# Mutating a minibinder against a TerB family protein

A tyrosine sits one residue from the end of the target, a TerB family tellurite resistance protein from Sphingobacteriaceae. Its aromatic ring belongs to a site that also offers two helical leucines, several charged side chains and a polar loop.

Target sequence: MLRKDLISTEIQKLREALARILNLKKEGNIDDAHTQTRKVLNESFDIPEDYFSDSFSTADFEQTLQNSNLDAEKLNILSTLIFESAHPFEDTDETYHKLHAVLAIFNRLEQVYHQQSLDNLSKREMIDKFLNTDQYE

Starting binder, 86 residues: MSIKEVMRLLLKFLYRALRAREGESKEEAIEEAKEQLEEFLEQEDLSEEEIEEIREYFKEEIIAVFKKMEVEEWPDFLKEEIKKLN

Co-folded model of the target and the binder:
Amino acid sequence: MLRKDLISTEIQKLREALARILNLKKEGNIDDAHTQTRKVLNESFDIPEDYFSDSFSTADFEQTLQNSNLDAEKLNILSTLIFESAHPFEDTDETYHKLHAVLAIFNRLEQVYHQQSLDNLSKREMIDKFLNTDQYE
Amino acid sequence: MSIKEVMRLLLKFLYRALRAREGESKEEAIEEAKEQLEEFLEQEDLSEEEIEEIREYFKEEIIAVFKKMEVEEWPDFLKEEIKKLN
């Protein structure tokens, strides 16, 4: 009971934080939305604030995901946080790093948890279009 | 979304689901593909007529072909069908 309540509360707080970030974006408060996203990534996922703007490595991130205890629900939340922090997409190294991180999470959800969704597929399509990749050739 | 676009999206949905699978018999893989169709239809906002058209497409153009080929060939088949609907 107590452990279940703590897990449910953590997920609920993360979903509320995501909703707040989405509202900030709708209001045009893009800088505040990005600041809140970096805070959640750091506090809830142990991702440093400059992780995507420095020497990011997709392979290192994939290894971190493999070594983590993140379940499918947290992986979905994490992918959404990173995706929304990059959208609308800009032609910057930070954006490319974030998008590769999102794809790595989707790959893990599919390969390890056998989970996929239309929401994630839609995001893959947007990412592929921006990166000029066609996974169906 | 047009029905063609819905069909194309279904093919991509199946492709993502099927490329992650291992070690299943053809019978098991076909049943899983049917489950994926139901999951897809639950997530799309389609009319009853659109749902029936998608079910017929799945039955006649996907499952019927899957039965004639090896499971390992299904992802490449789906990629070709996706290209045709582009």
């Amino acid at each position: 009971m107590l452990r279940k309540d703590l897990i449910s509360t953590e997920i609920q707080k993360l979903r509320e934080a995501l909703a707040r970030i989405l509202n900030l974006k709708k209001e045009g408060n893009i800088d505040d939305a990005h600041t809140q996203t970096r805070k959640v990534l750091n506090e809830s996922f142990d991702i440093p604030e400059d992780y995507f703007s420095d020497s990011f490595s997709t392979a290192d991130f994939e290894q971190t995901l493999q070594n983590s205890n993140l379940d499918a629900e947290k992986l979905n939340i994490l992918s959404t946080l990173i995706f929304e922090s990059a959208h609308p997409f800009e032609d910057t190294d930070e954006t490319y790093h974030k998008l590769h991180a999102v794809l790595a999470i989707f790959n893990r959800l599919e390969q390890v948890y056998h989970q996929q969704s239309l929401d994630n597929l839609s995001k893959r399509e947007m990412i592929d279009k921006f990166l000029n990749t066609d996974q169906y050739e | 979304m047009s029905i063609k676009e819905v069909m194309r999206l279904l093919l991509k949905f199946l492709y993502r689901a099927l490329r992650a699978r291992e070690g299943e018999s053809k019978e098991e893989a076909i049943e899983e593909a049917k489950e994926q169709l139901e999951e897809f239809l639950e997530q799309e906002d389609l009319s009853e007529e659109e749902i029936e058209e998608i079910r017929e497409y799945f039955k006649e153009e996907i499952i019927a072909v899957f039965k004639k080929m090896e499971v390992e060939e299904w992802p490449d088949f789906l990629k070709e069908e996706i290209k045709k609907l582009n």

All structures and effects on binding here are computed predictions, not measurements.

## Lysine 12 to glutamine

Lys12, in the binder's first helix, lies against target Leu121 and Tyr136 and forms a salt bridge with Glu125. Can neutral glutamine take its place?

Result: The mutant is predicted to bind far more weakly, and no reliable pose emerges. Glutamine probably lacks the charge and reach this position needs.

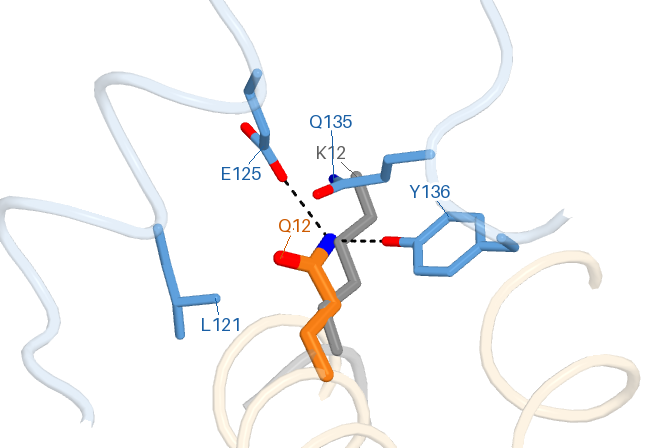
Lysine 12 to glutamine, with the old side chain gray, the new one orange, and target Leu121, Glu125, Gln135 and Tyr136 blue. Here and below, any dashes link polar atoms that lie close in one sampled model; the description keeps to bonds found in a majority of the models.

## Glutamine 36 to lysine

Binder Gln36, in helix 2, hydrogen bonds to target Gln116. What does a longer, positive side chain do here?

Result: The modelled interaction gets stronger, and this mutant becomes the parent sequence, the base for further mutations. Lys36 keeps the Gln116 bond and adds one to the target's His114 backbone, while binder Arg21 settles against His114. These gains appear to outweigh a lost bond from binder Phe13's backbone to Gln116.

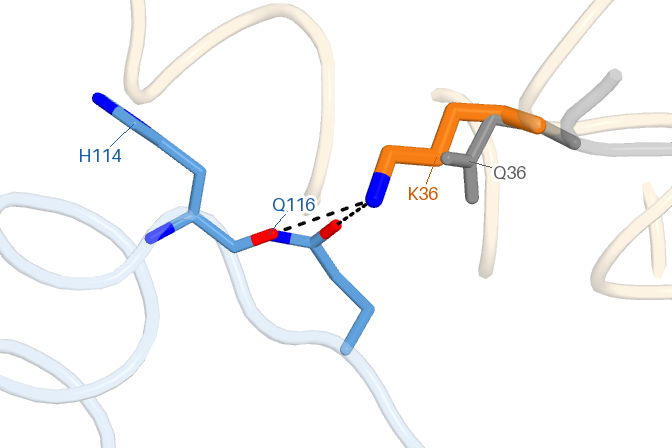
Glutamine 36 to lysine, beside target His114 and Gln116.

## Alanine 20 to tyrosine

Ala20, in a binder loop, rests against target Glu110 and Gln111. Does a large ring suit this spot?

Result: The mutation is expected to reduce affinity. Tyr20 touches the same two residues, and binder Leu9 gains contact with target Leu121. The ring may crowd a polar surface that alanine fits easily.

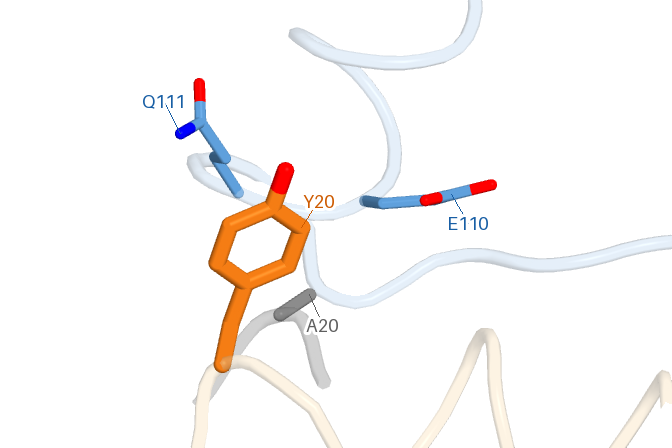
Alanine 20 to tyrosine, beside target Glu110 and Gln111.

## Glutamate 32 to valine

Binder Glu32, in helix 2, has no lasting contact with the target. Does replacing its charge with a small hydrophobic group matter?

Result: This mutant is predicted to bind more tightly and becomes the parent sequence. Val32 makes no lasting contact either, so the contacts do not explain the gain.

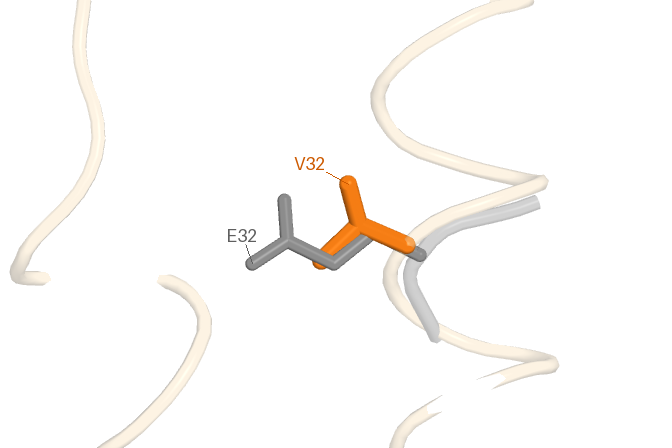
Glutamate 32 to valine on the binder.

## Lysine 79 to tyrosine

Binder Lys79, in helix 4, leans on target Tyr136. How does a second tyrosine fare next to that ring?

Result: The mutant is expected to be a much weaker binder and cannot be placed on the target with confidence. A flexible lysine may fit alongside Tyr136 where a rigid ring cannot.

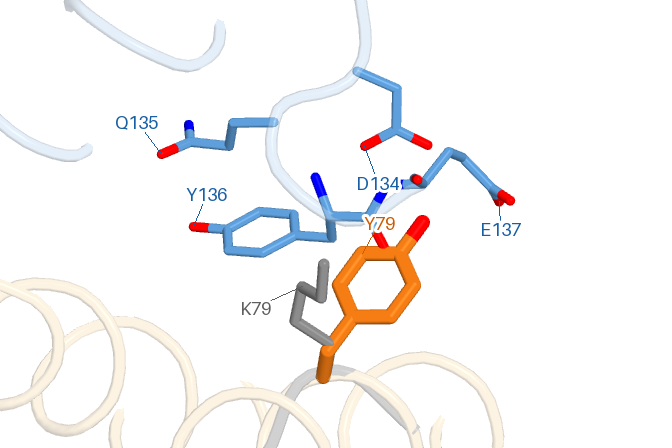
Lysine 79 to tyrosine, overlaid on the parent pose, with target Asp134, Gln135, Tyr136 and Glu137.

## Lysine 83 to arginine

Binder Lys83, also in helix 4, only grazes target Tyr136 and Glu137. What comes of keeping the charge but adding hydrogen bond donors?

Result: Predicted affinity is about the same, so Lys83 stays. Arg83 hydrogen bonds to the Tyr136 backbone, but a bond at the chain's end may be worth little.

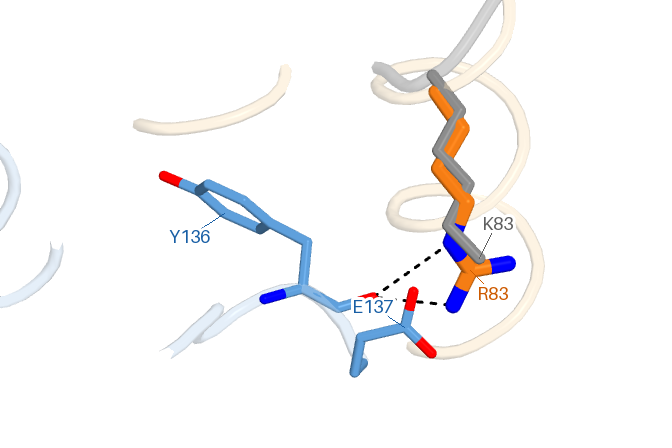
Lysine 83 to arginine, beside target Tyr136 and Glu137.

## Tyrosine 15 to leucine

Binder Tyr15, in helix 1, presses against target Tyr136. Can leucine, hydrophobic but not aromatic, do the same job?

Result: The modelled interaction gets far weaker, with no dependable pose. This suggests that Tyr136 needs a broad, flat partner, although the lost hydroxyl could also matter.

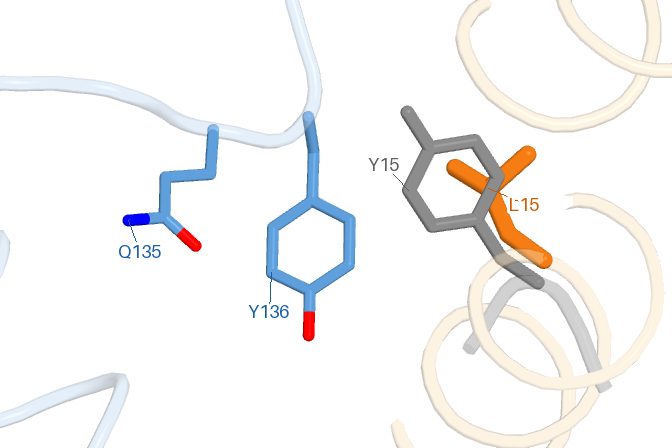
Tyrosine 15 to leucine, beside target Gln135 and Tyr136.

## Lysine 36 to asparagine

Binder Lys36 hydrogen bonds to target Gln116 and the His114 backbone. What happens with a short amide?

Result: The mutant is predicted to bind more weakly. Asn36 holds Gln116 but loses His114. Binder Phe13 regains its backbone bond to Gln116, while binder Ala17 loses touch with that residue. Both glutamine and asparagine trail lysine, so its length or charge probably secures His114.

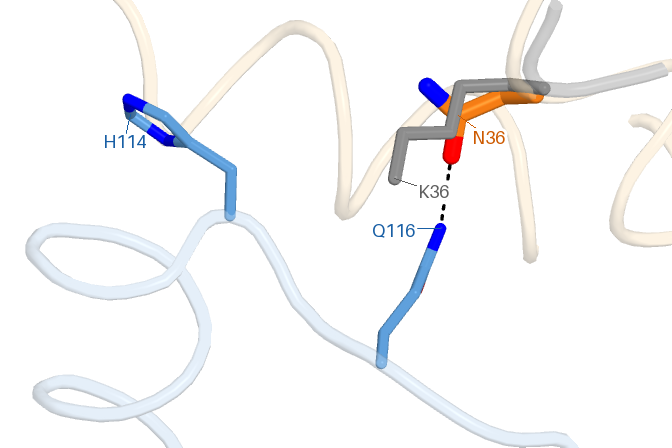
Lysine 36 to asparagine, beside target His114 and Gln116.

## Glutamate 44 to alanine

Binder Glu44, in helix 2, sits against target Leu118. What is the effect of trimming it to a methyl group?

Result: The mutation is expected to enhance affinity and joins the parent sequence. Ala44 only brushes Leu118, so the benefit may come from removing a charge beside a hydrophobic side chain.

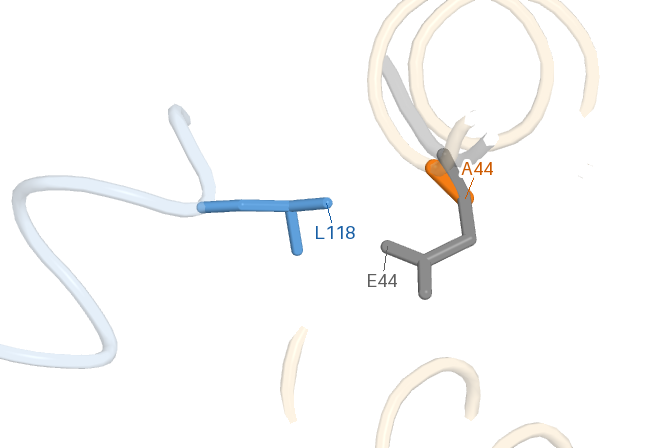
Glutamate 44 to alanine, beside target Leu118.

## Valine 6 to isoleucine

Binder Val6, in helix 1, makes no consistent target contact. Does one extra carbon make a difference?

Result: The modelled interaction is essentially unchanged, and Val6 stays. Isoleucine does not engage the target either.

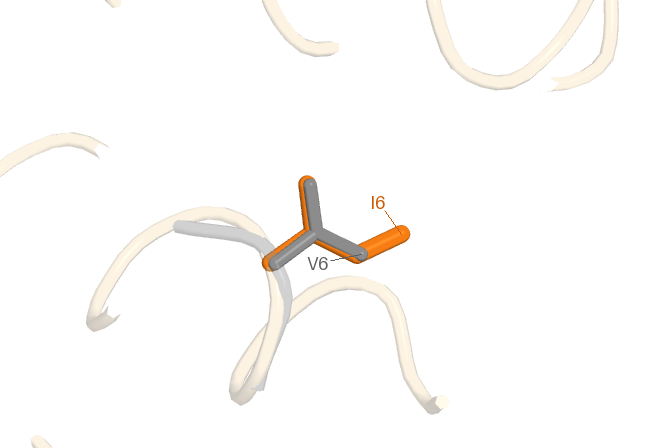
Valine 6 to isoleucine on the binder.

## Leucine 41 to phenylalanine

Binder Leu41, in helix 2, has no regular partner on the target. What does an aromatic ring do here?

Result: Expected affinity is similar, so Leu41 stays. Phe41 also lacks a partner. Elsewhere, binder Gln43 meets target Ser117 and binder Lys83 forms a salt bridge with target Glu137, without evident benefit.

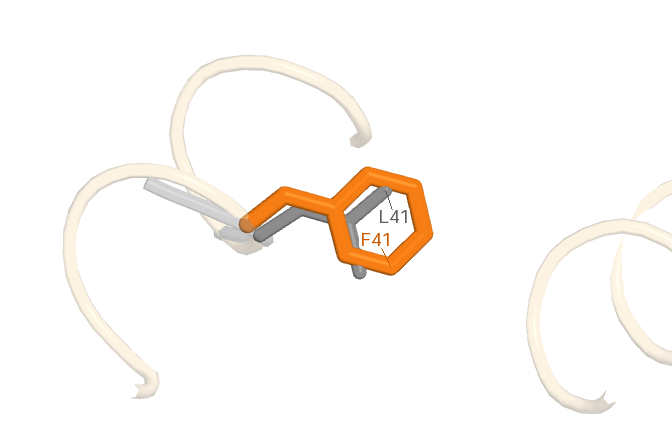
Leucine 41 to phenylalanine on the binder.

## Proline 75 to leucine

Binder Pro75, in helix 4, makes no sustained target contact. What follows when leucine frees its constrained backbone?

Result: The mutant is predicted to bind far more weakly. Leu75 stays off the interface, but the pose moves. Binder Leu9, Lys12 and Phe13 lose their respective contacts with target Leu118, Leu121 and Ser117. Instead, binder Met1 and Val6 meet Leu118, and binder Arg8 pairs with target Glu125. Proline may help set the arrangement of the helices.

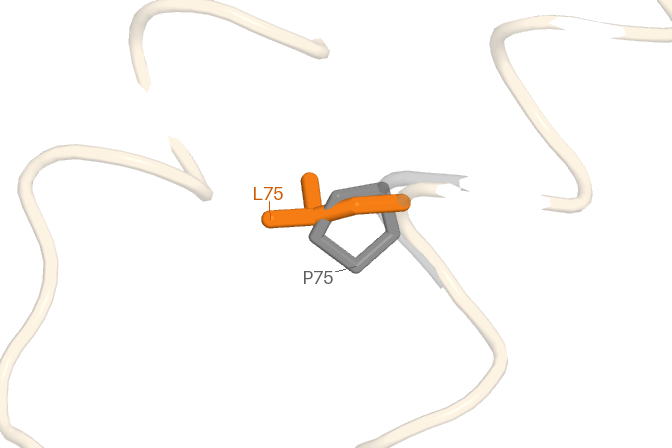
Proline 75 to leucine, with the parent binder overlaid on the mutant pose.

## Leucine 11 to serine

Binder Leu11, in helix 1, has no stable contact with the target. Can it become small and polar?

Result: The mutation is expected to reduce affinity sharply, and the pose becomes uncertain. Leucine probably supports helix 1 within the fold, whereas serine offers less hydrophobic bulk and favors helices less.

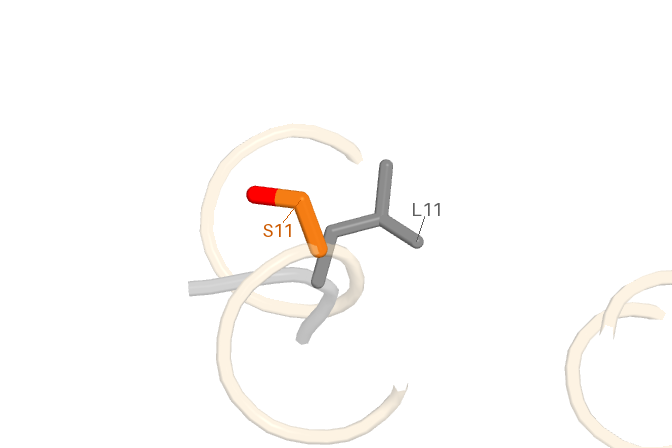
Leucine 11 to serine, overlaid on the parent pose.

## Alanine 64 to proline

Binder Ala64 lies in helix 3, off the interface. How does the design respond to proline there?

Result: Predicted binding is about level, and Ala64 stays. Pro64 is also off the interface. Proline often disrupts helices, but any strain here does not seem to reach the binding face.

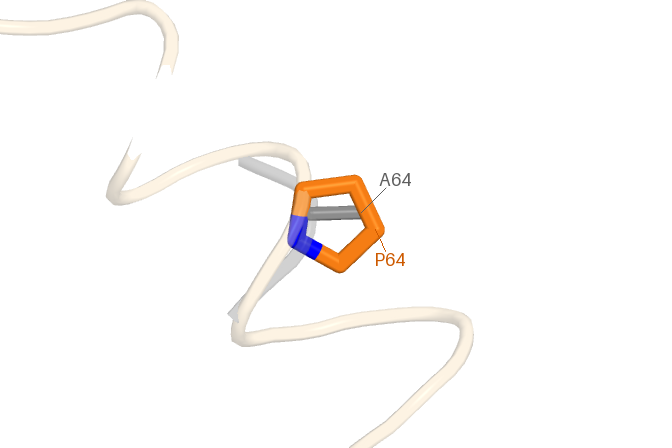
Alanine 64 to proline on the binder.

## Glutamate 52 to lysine

Binder Glu52, in helix 3, has no persistent target contact. Does reversing its charge matter?

Result: The mutant is expected to bind about as well, so Glu52 stays. Lys52 finds no target partner, and a new contact between binder Gln43 and target Ser117 seems to add little.

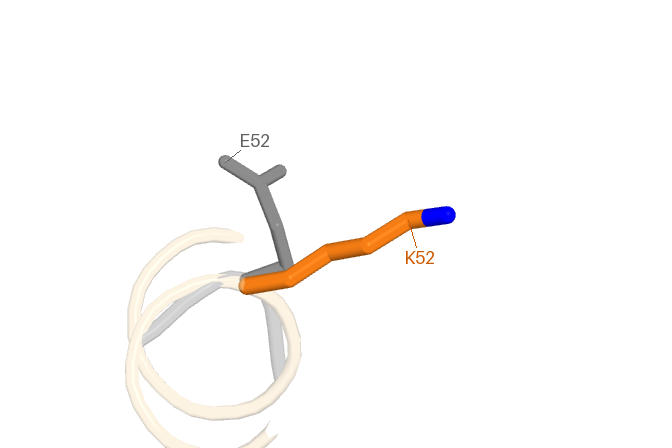
Glutamate 52 to lysine on the binder.

## Phenylalanine 66 to leucine

Binder Phe66, in helix 3, also lies outside the interface. Will a smaller hydrophobic residue serve?

Result: The modelled interaction gets much weaker. Leu66 remains outside the interface, yet the binder repositions. Binder Val6 replaces Leu9 on target Leu118, Leu9 replaces binder Lys12 on target Leu121, and binder Arg8 pairs with target Glu125. Binder Phe13 leaves target Ser117. The Phe66 ring may brace the fold behind the binding face.

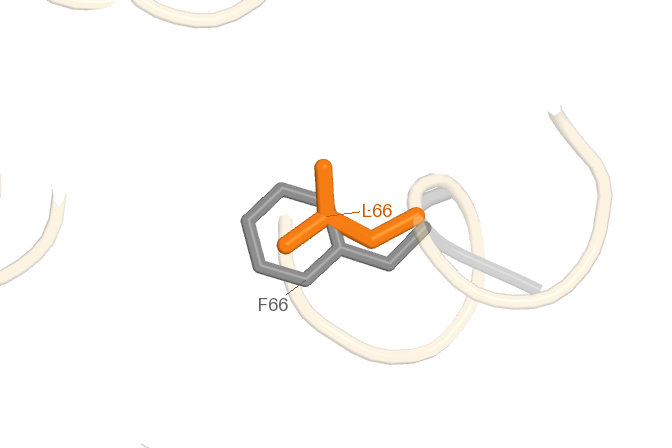
Phenylalanine 66 to leucine, with the parent binder overlaid on the mutant pose.

## Phenylalanine 13 to arginine

Binder Phe13, in helix 1, covers target Gln116, Ser117 and Leu118. Does arginine suit this partly polar patch?

Result: The mutant is expected to be a far weaker binder, with no trustworthy pose. The likely cause is trading a flat hydrophobic cover for a charge next to Leu118.

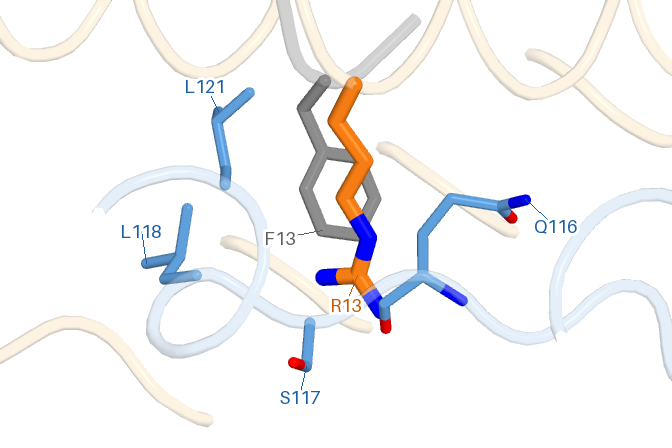
Phenylalanine 13 to arginine, beside target Gln116, Ser117, Leu118 and Leu121.

## The final design and the target's preferences

The best design carries glutamate 32 to valine, glutamine 36 to lysine and glutamate 44 to alanine. It is predicted to bind far more tightly than the start, with a confidently modelled interface.

Final sequence: MSIKEVMRLLLKFLYRALRAREGESKEEAIEVAKEKLEEFLEQADLSEEEIEEIREYFKEEIIAVFKKMEVEEWPDFLKEEIKKLN

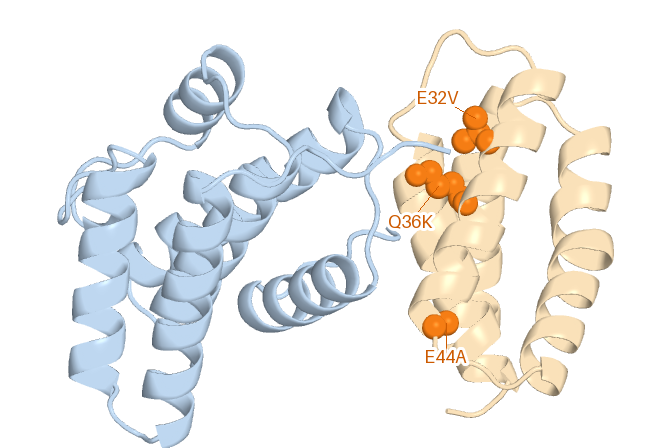
The final complex, with the target pale blue, the binder pale orange and the mutated side chains as orange spheres.

The predictions favor surrounding target Tyr136 with an aromatic residue at binder position 15 and flexible lysines at 12 and 79, with Lys12 also pairing with target Glu125. Around target Leu118, they favor phenylalanine at binder position 13 and a small, uncharged residue at 44. The target's His114 and Gln116 suit a long, positive hydrogen bond donor at binder position 36, and valine is preferred to glutamate at 32 for unclear reasons.

Binder Leu9, Phe40 and Gln43 also contact target Leu118, binder Ile82 meets target Tyr136, and binder Arg16 forms a salt bridge with target Glu110, though no mutant tests these positions.

The predictions argue against charge at binder positions 13 and 44, and against bulky rings at 20 and 79. They also favor keeping binder Leu11, Phe66 and Pro75, which appear to support the interface indirectly.